The target is the HTH-type transcriptional repressor KstR2 from Priestia: MNNRKQQVVKNAHHLFVEKGFQATSIQDIIDYSGISKGTFYNYFSSKNELLIAVFTWLHTTIEQERNQLLVGKSLTDVDVFIKQIDAQMKNHHKHKFFTLLEEVFVSNDPDLKAYIKKTQFIEVNWFYKRFIDLFGQEKKPYLLDCAIMFLGMLHRNFHYNFMVNGTNTDPHEIITYSVKRLLPLVDEVASSGDILLDPQTIKEWLPSCPNTKNQIEQDISAALIDLKKQAHKQFTDEFERQKCTELISFIEEEMFKQSNPRKFVVDSALHSLKQLPVNNSKTNLEELQTMIDQYVSELQSTARSN

The starting design is a 72-residue minibinder: ERRRRRRFFRLKSEILELIEEREDDFRSHGDDFDDGFIDEASDDLDSLDFGYENGDPDAMFFALRGLAEFLF

This is the structural model for those sequences.
Amino acid sequence: MNNRKQQVVKNAHHLFVEKGFQATSIQDIIDYSGISKGTFYNYFSSKNELLIAVFTWLHTTIEQERNQLLVGKSLTDVDVFIKQIDAQMKNHHKHKFFTLLEEVFVSNDPDLKAYIKKTQFIEVNWFYKRFIDLFGQEKKPYLLDCAIMFLGMLHRNFHYNFMVNGTNTDPHEIITYSVKRLLPLVDEVASSGDILLDPQTIKEWLPSCPNTKNQIEQDISAALIDLKKQAHKQFTDEFERQKCTELISFIEEEMFKQSNPRKFVVDSALHSLKQLPVNNSKTNLEELQTMIDQYVSELQSTARSN
Amino acid sequence: ERRRRRRFFRLKSEILELIEEREDDFRSHGDDFDDGFIDEASDDLDSLDFGYENGDPDAMFFALRGLAEFLF
């Protein structure tokens, strides 16, 4: 999203919170932003599309803050995980998410409702991926079930504690208590061998959603950019650095500039990258491979529906 | 204050319409619809009322989030 379009989204959020969504006209947003009517309609076809962009901006802001909390920390650090949930709660409160969510109900717009439903799946997936970090790959078959149960427990604990204690509620205490209960829950579920939902089910939910495809694209692009940065830092030999950056650029071009990426060529380039001496990048390359596999599957699914 | 109360009543009205729509969908498709669905939505509606009456935006947020899980 370009800087000018993003500023319109931020301005809209401010006006929606201060004046209310219904009371804020498109002309109000145009005047506040200092743009033309033509420029606005190039960015957004409606006020509801703009509201989706406001939600997207806020979710991206939360995601960036959660990622920043991991910088220089162990992925298995439970205190960092608690802080990530704290940050999400603080951002929901600070940015008045409840006011924006009210408008989804009041408008009864199908695209807004579909967007909110999608964000619920994205939230489940975030906790699932975070649990893989926290508890390890060997427990992966059980961690989707654990993520769903934890979210249920966490949200119902918030629900009843706000009802009983009102504004005296301490969200950090509720998060800490819930995370403490999660630890033995994961051990028990993994020991049982019971699986209610296959983790592949969450991938099928997300890849079939148009916004899910855009998120996978952003994640792949971010991973490729990070690999380019690592290559510039880690290789002192210009030839080896150029070989690495050329492989990364090839993957980027094949994935995003082709209408139908050739998976076998991308896989060959990824294999070549894995052979290069990039410190601890094998784990990142494995995650990138998984995302690329999911993205190509999504493209094939979307092509069949069109 | 008057504007806020009017807005809240409109919000509740839209939620009640969505609940009725979901009940009609279950009946028309022969799905096993029982008091469990109504009970879950009723708890979230009670929490929404509580959050509104006490001026608690976090309580309202979690109530609305729960309703969205059922209705969307």
């Amino acid at each position: 999203m370009n800087n000018r379009k993003q500023q319109v989204v931020k301005n809209a959020h401010h006006l929606f919170v201060e004046k209310g969504f219904q009371a804020t006209s498109i002309q109000d947003i145009i005047d506040y932003s200092g743009i033309s009517k033509g420029t606005f309609y190039n960015y957004f076809s409606s006020k509801n599309e703009l509201l989706i962009a406001v939600f997207t901006w806020l979710h991206t802001t939360i995601e960036q803050e959660r990622n920043q909390l991991l910088v220089g920390k162990s992925l298995t650090d439970v205190d960092v995980f608690i802080k990530q949930i704290d940050a999400q709660m603080k951002n929901h409160h600070k940015h008045k998410f409840f006011t924006l969510l009210e408008e989804v109900f009041v408008s009864n717009d199908p695209d807004l409702k579909a967007y909110i439903k999608k964000t619920q799946f994205i939230e489940v997936n975030w906790f699932y991926k975070r649990f893989i970090d926290l508890f390890g790959q060997e427990k992966k078959p059980y961690l989707l079930d654990c993520a769903i149960m934890f979210l249920g427990m966490l949200h119902r604990n918030f629900h009843y504690n706000f009802m009983v204690n009102g504004t005296n509620t301490d969200p950090h205490e509720i998060i800490t208590y819930s995370v403490k209960r999660l630890l033995p829950l994961v051990d028990e579920v993994a020991s049982s061998g019971d699986i209610l939902l296959d983790p592949q089910t969450i991938k099928e939910w997300l890849p079939s959603c148009p916004n899910t495809k855009n998120q996978i694209e952003q994640d792949i692009s971010a991973a490729l950019i990070d690999l380019k940065k690592q290559a510039h830092k880690q290789f002192t030999d210009e030839f080896e650095r150029q070989k690495c950056t050329e492989l990364i650029s090839f993957i980027e071009e094949e994935m995003f500039k082709q209408s139908n990426p050739r998976k076998f060529v991308v896989d060959s380039a990824l294999h070549s990258l894995k052979q290069l001496p990039v410190n601890n990048s094998k784990t990142n390359l494995e995650e990138l491979q998984t995302m690329i596999d999911q993205y190509v599957s999504e493209l094939q699914s979307t092509a069949r529906s069109n | 204050e008057r504007r806020r109360r009017r807005r809240f009543f409109r919000l509740k009205s839209e939620i009640l319409e969505l609940i009725e729509e979901r009940e009609d969908d279950f009946r028309s498709h022969g799905d096993d619809f029982d008091d469990g669905f109504i009970d879950e939505a009723s708890d979230d509606l009670d929490s929404l009322d509580f959050g509104y009456e006490n001026g608690d935006p976090d309580a309202m947020f979690f109530a609305l989030r729960g309703l969205a899980e059922f209705l969307f």

The site is mostly helical. It offers hydrophobic side chains, including the target's Phe98, Leu101, Phe105, Val106 and Phe162, alongside charged ones such as Glu102, Glu123 and Arg156. All structures and outcomes here come from computation rather than measurement. Each trial makes substitutions in the template, meaning the best binder so far.

In trial 1, binder Asp44 forms a salt bridge with the target's Arg156, and Asp56 grazes its Phe162, Gly166 and Thr167. If we introduce D44L and D56N, should we expect the binder to improve?

Result: Yes, improvement is expected, and both substitutions enter the template. Leu44 gives up the salt bridge, while Asn56 hydrogen-bonds to the target's Phe162 backbone. An amide can donate a bond that a carboxylate cannot, which may explain the gain, though neither change is tested alone.

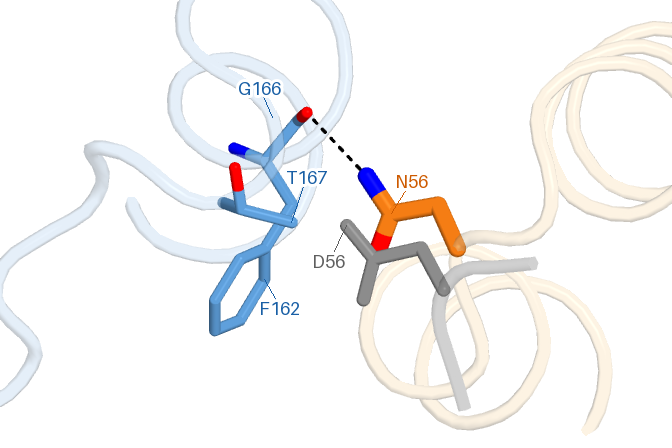
D56N beside the target's Phe162, Gly166 and Thr167, with the old side chain gray, the new one orange and target residues blue. The close-ups each come from a single predicted structure, whose polar contacts are dashed; only those that persist from model to model count as bonds in the text.

In trial 2, binder Leu18 rests on the target's Phe105, and Asn56 has its new hydrogen bond. Do L18F and N56D give the target a stronger partner?

Result: No, a weaker one is predicted. Phe18 reaches the target's Asn108 and Lys113 as well as Phe105, but Asp56 loses the backbone bond. That fits a preference for asparagine at 56, although the larger ring could also be responsible.

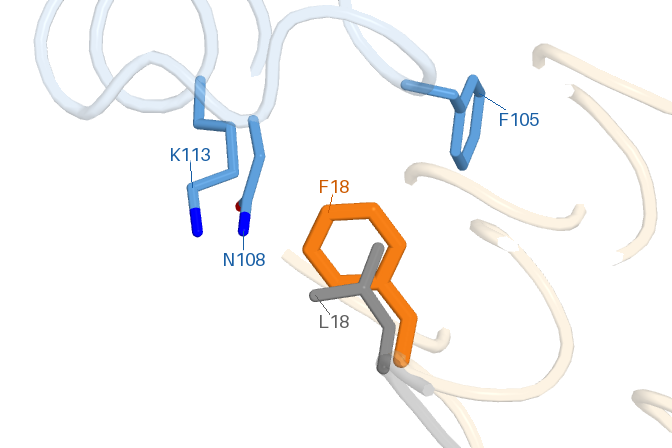
L18F with the target's Phe105, Asn108 and Lys113.

In trial 3, binder Ile15 touches the target's Phe105, and Leu64 nestles among its Phe98, Leu101, Glu102 and Phe105. Do I15V and L64F make it bind better?

Result: No, predicted binding is far worse. The variant has no reliable placement on the target, so its contacts cannot be read. Shortening one side chain and enlarging another may spoil the fit around Phe105.

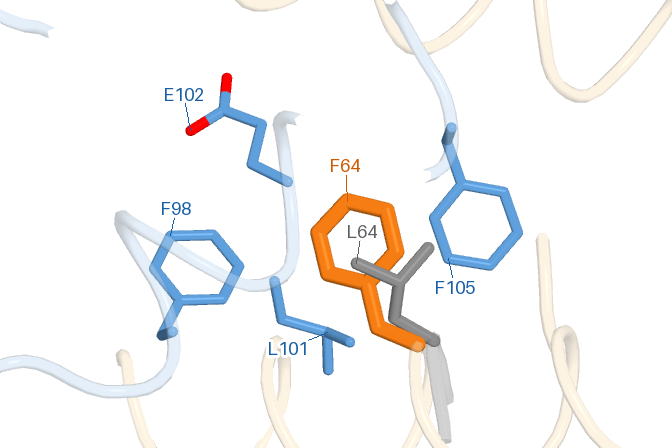
L64F with the target's Phe98, Leu101, Glu102 and Phe105.

In trial 4, binder Arg7 forms a salt bridge with the target's Glu102, and Glu14 lies against its Phe105 and Val106. With R7E and E14D, would binding suffer?

Result: Yes, it is predicted to suffer. Glu7 makes no lasting contact, Asp14 only skims its neighbors, and binder Asn56 loses its backbone bond. Putting a negative charge near the target's Glu102 is a plausible cause, and aspartate also suits helices poorly.

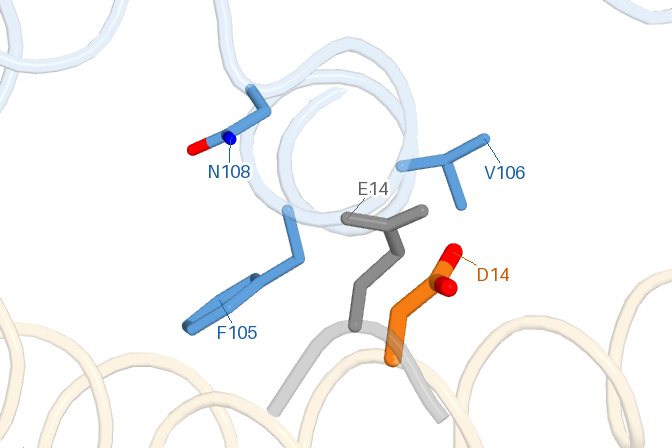
E14D near the target's Phe105, Val106 and Asn108.

Trial 5 starts from the same binder Glu14, against the target's Phe105 and Val106. Does E14A hurt or help?

Result: It helps in the prediction and is carried forward. Ala14 hardly reaches either residue, so added contact does not explain the gain. Alanine favors helices, and removing a charge from beside hydrophobic side chains probably eases their burial.

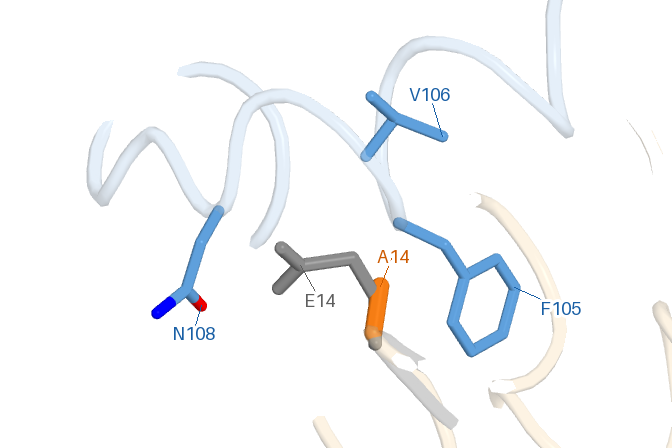
E14A near the target's Phe105, Val106 and Asn108.

In trial 6, binder Ser47 hydrogen-bonds to the target's His159, and Ala59 brushes its Phe162. What do S47T and A59Y do to the interaction?

Result: They loosen the modelled interaction. Thr47 keeps the bond and adds packing, while Tyr59 lies on the target's Phe162 and Met163 and bonds to the Met163 backbone. Binder Arg65 stops packing on the target's His155, but so many added contacts leave the decline without a clear explanation.

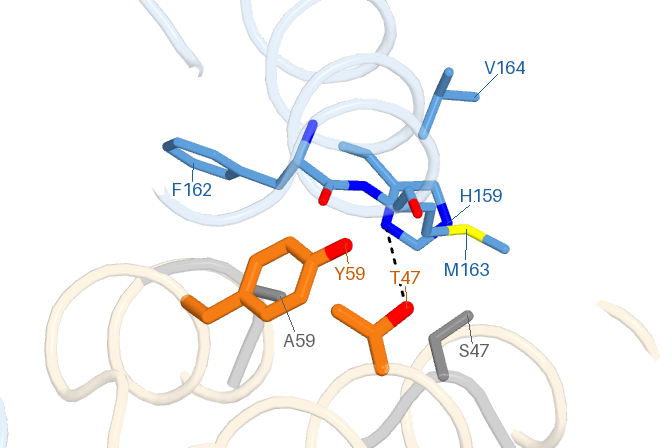
A59Y and S47T with the target's His159, Phe162, Met163 and Val164.

In trial 7, binder Arg7 pairs with the target's Glu102, and Ala68 sits against its Phe105. Should we expect improvement from R7L and A68K?

Result: No, expect a large decline. Leu7 has no stable contact, so the salt bridge is gone. Lys68 touches the target's Phe105 and Ile116, and its backbone bonds to Gln120. A long, charged side chain may be unwelcome in that hydrophobic space.

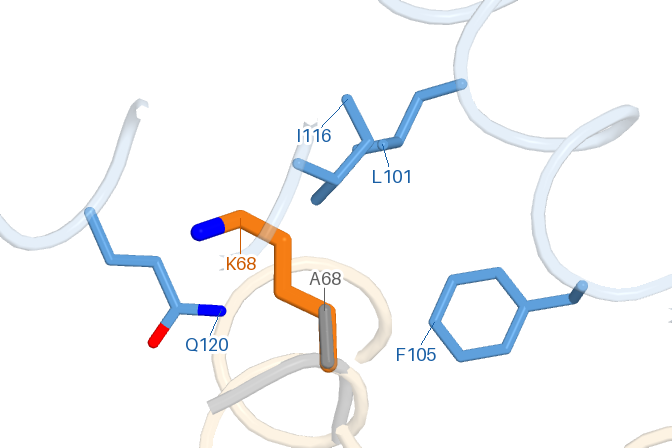
A68K with the target's Leu101, Phe105, Ile116 and Gln120.

In trial 8, binder Arg7 still holds the target's Glu102, while Arg10 only grazes its Val106. Do R7L and R10M make a stronger partner than the template?

Result: No, the computed partner is weaker. Met10 stays at the fringe, and Leu7 again finds no steady contact. Every variant lacking Arg7 declines, suggesting that its salt bridge matters. The steeper fall in trial 7 hints that Lys68 carries a cost of its own.

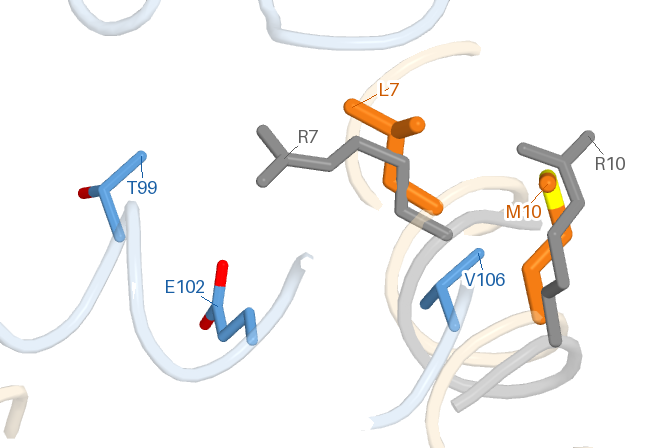
R7L and R10M near the target's Thr99, Glu102 and Val106.

In trial 9, binder Ile15 meets the target's Phe105, and Asp58 leans on its Phe162. Do I15W and D58G improve binding?

Result: No, predicted binding falls sharply, and the binder's position becomes uncertain. Tryptophan may crowd the interface, while glycine can destabilize the binder's third helix. The two effects cannot be separated.

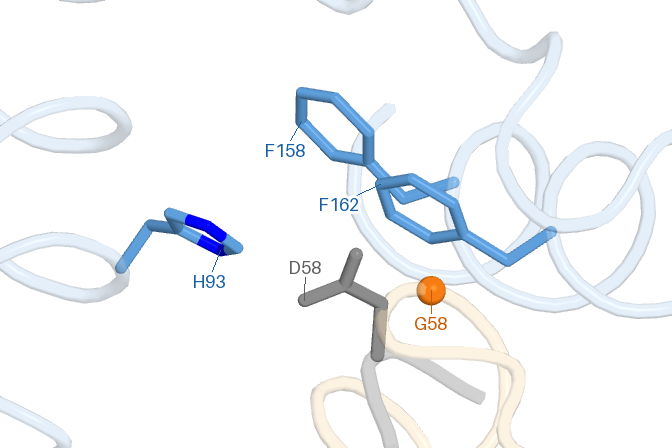
D58G, with the variant laid onto the earlier design's pose, near the target's His93, Phe158 and Phe162.

In trial 10, binder Leu11 contacts the target's Glu102, Phe105 and Val106, and Leu48 just reaches its Phe98. Would binding suffer with L11V and L48E?

Result: Yes, it is predicted to suffer greatly, and no dependable binding arrangement emerges. Valine may be too short to fill leucine's place, and glutamate may bring a charge into hydrophobic surroundings.

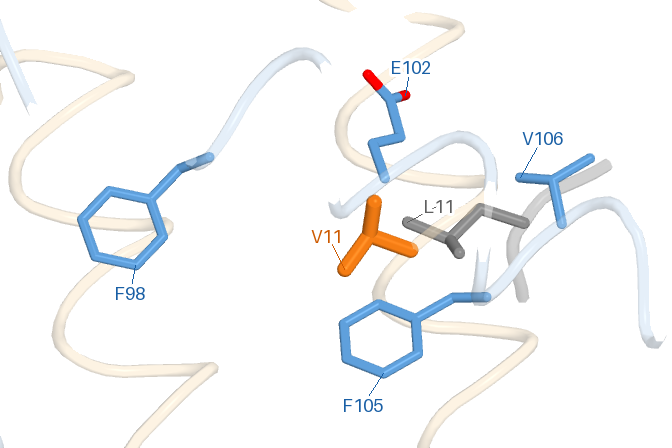
L11V with the target's Phe98, Glu102, Phe105 and Val106.

In trial 11, binder Leu64 lies among the target's Phe98, Leu101, Glu102 and Phe105, while Glu69 skims its Gln120. Do L64I and E69R hurt or help?

Result: They hurt predicted binding. Ile64 keeps the same neighbors, and Arg69 packs against the target's Gln120 and bonds to its His155. Elsewhere, binder Ala14 gains contact with Phe105, while binder Leu11 and Arg65 lose packing on Val106 and His155, respectively. Position 64 may need leucine's particular shape, but the contacts do not settle it.

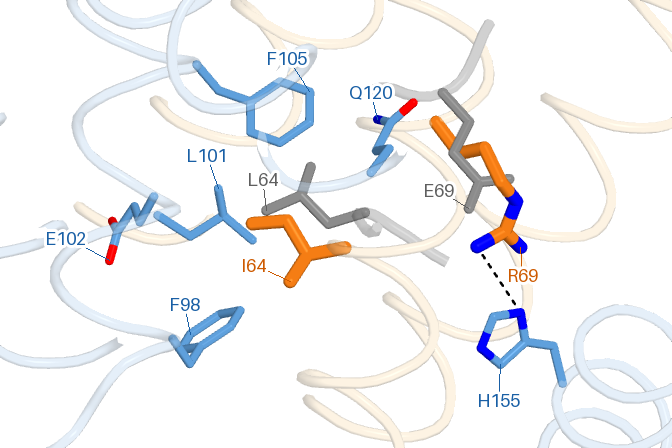
L64I and E69R with the target's Phe98, Leu101, Glu102, Phe105, Gln120 and His155.

In trial 12, the binder's terminal Phe72 sits among the target's Val104, Phe105, Lys113 and Ile116. What does F72W do to the interaction?

Result: It loosens the modelled interaction greatly. Trp72 keeps those neighbors and adds a hydrogen bond from its backbone to the target's Lys117, so the contacts do not account for the loss. Perhaps the larger indole fits this pocket less comfortably than a phenyl ring.

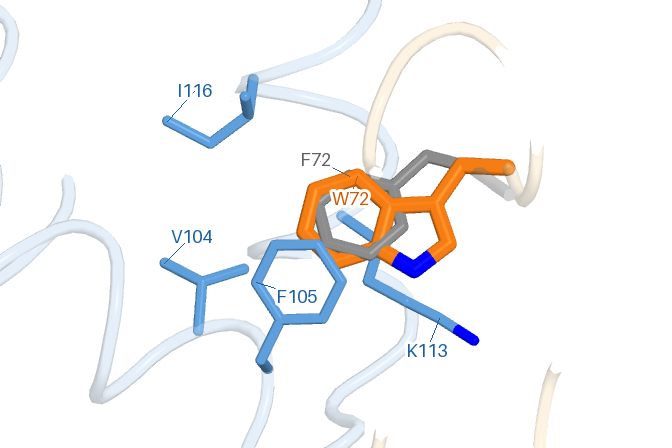
F72W with the target's Val104, Phe105, Lys113 and Ile116.

In trial 13, binder Phe61 presses against the target's His92, Phe97 and Phe98. Should we expect F61L to improve the binder?

Result: Yes, improvement is expected, and the template takes on Leu61. Of those neighbors, it keeps only Phe98. Binder Leu11 trades the target's Val106 for Phe98, binder Asn56 bonds to the Gly166 backbone and touches Thr167, and binder Arg65 stops packing on His155. The smaller side chain may let the whole binder settle more comfortably.

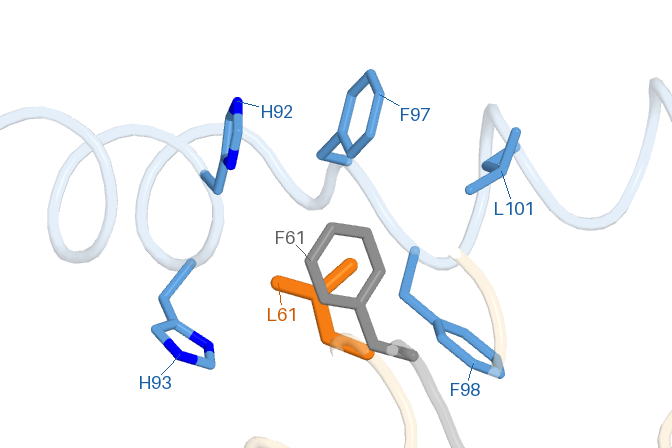
F61L with the target's His92, His93, Phe97, Phe98 and Leu101.

In trial 14, binder Ala59 rests on the target's Phe162, and Gly66 has no lasting contact. Do A59L and G66R give the target a stronger partner?

Result: Yes, a stronger one is predicted, and both are kept. Leu59 covers the target's Phe162 and Met163, and Arg66 lies along its His155. Binder Phe62 trades the target's Met89 for His159, and binder Asn56 loses its Gly166 bond. Replacing glycine may steady the helix, and leucine may fit better than the earlier tyrosine, but neither substitution is isolated.

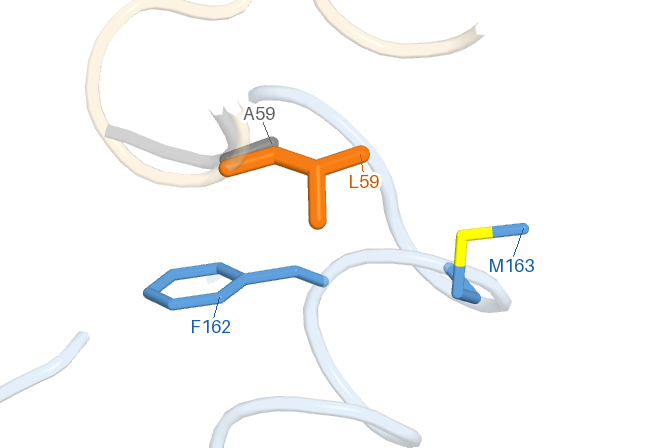
A59L with the target's Phe162 and Met163.

The best design carries E14A, D44L, D56N, A59L, F61L and G66R. It is predicted to bind far better than the start, with a confidently modelled interface.

Its sequence is: ERRRRRRFFRLKSAILELIEEREDDFRSHGDDFDDGFIDEASDLLDSLDFGYENGNPDLMLFALRRLAEFLF

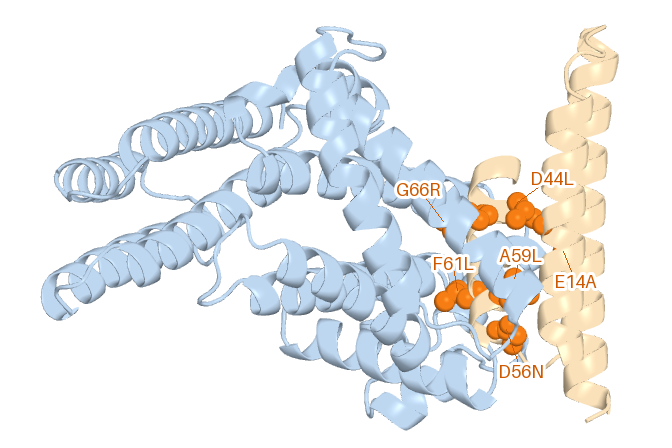
The whole final complex, with the target pale blue, the binder pale orange and side chains that differ from the start as orange spheres.

The predictions favor a closely fitted hydrophobic face. Binder Leu11, Ile15, Leu18, Leu64, Leu67, Ala68 and Phe72 surround the target's Phe105, while binder Leu48, Met60 and Leu61 cover its Phe98. Binder Leu59 and Phe62 hold the patch around the target's Phe162. Smaller side chains are favored in two places, alanine over glutamate at 14 and leucine over phenylalanine at 61.

Among the binder's polar residues, the predictions favor keeping Arg7 opposite the target's Glu102, with a neutral Asn56 near its Thr167 and Arg66 along its His155. Binder Arg65 and Glu40 also form salt bridges with the target's Glu123 and Arg156, respectively, though neither is tested.

The clearest thing to avoid is tryptophan at binder position 72. Paired substitutions also argue, less directly, against reshaping Leu11, Ile15 or Leu64, adding charge at 48 or 68, and placing glycine at 58. In these models, a side chain that fits its space appears to matter more than one that touches more of the target.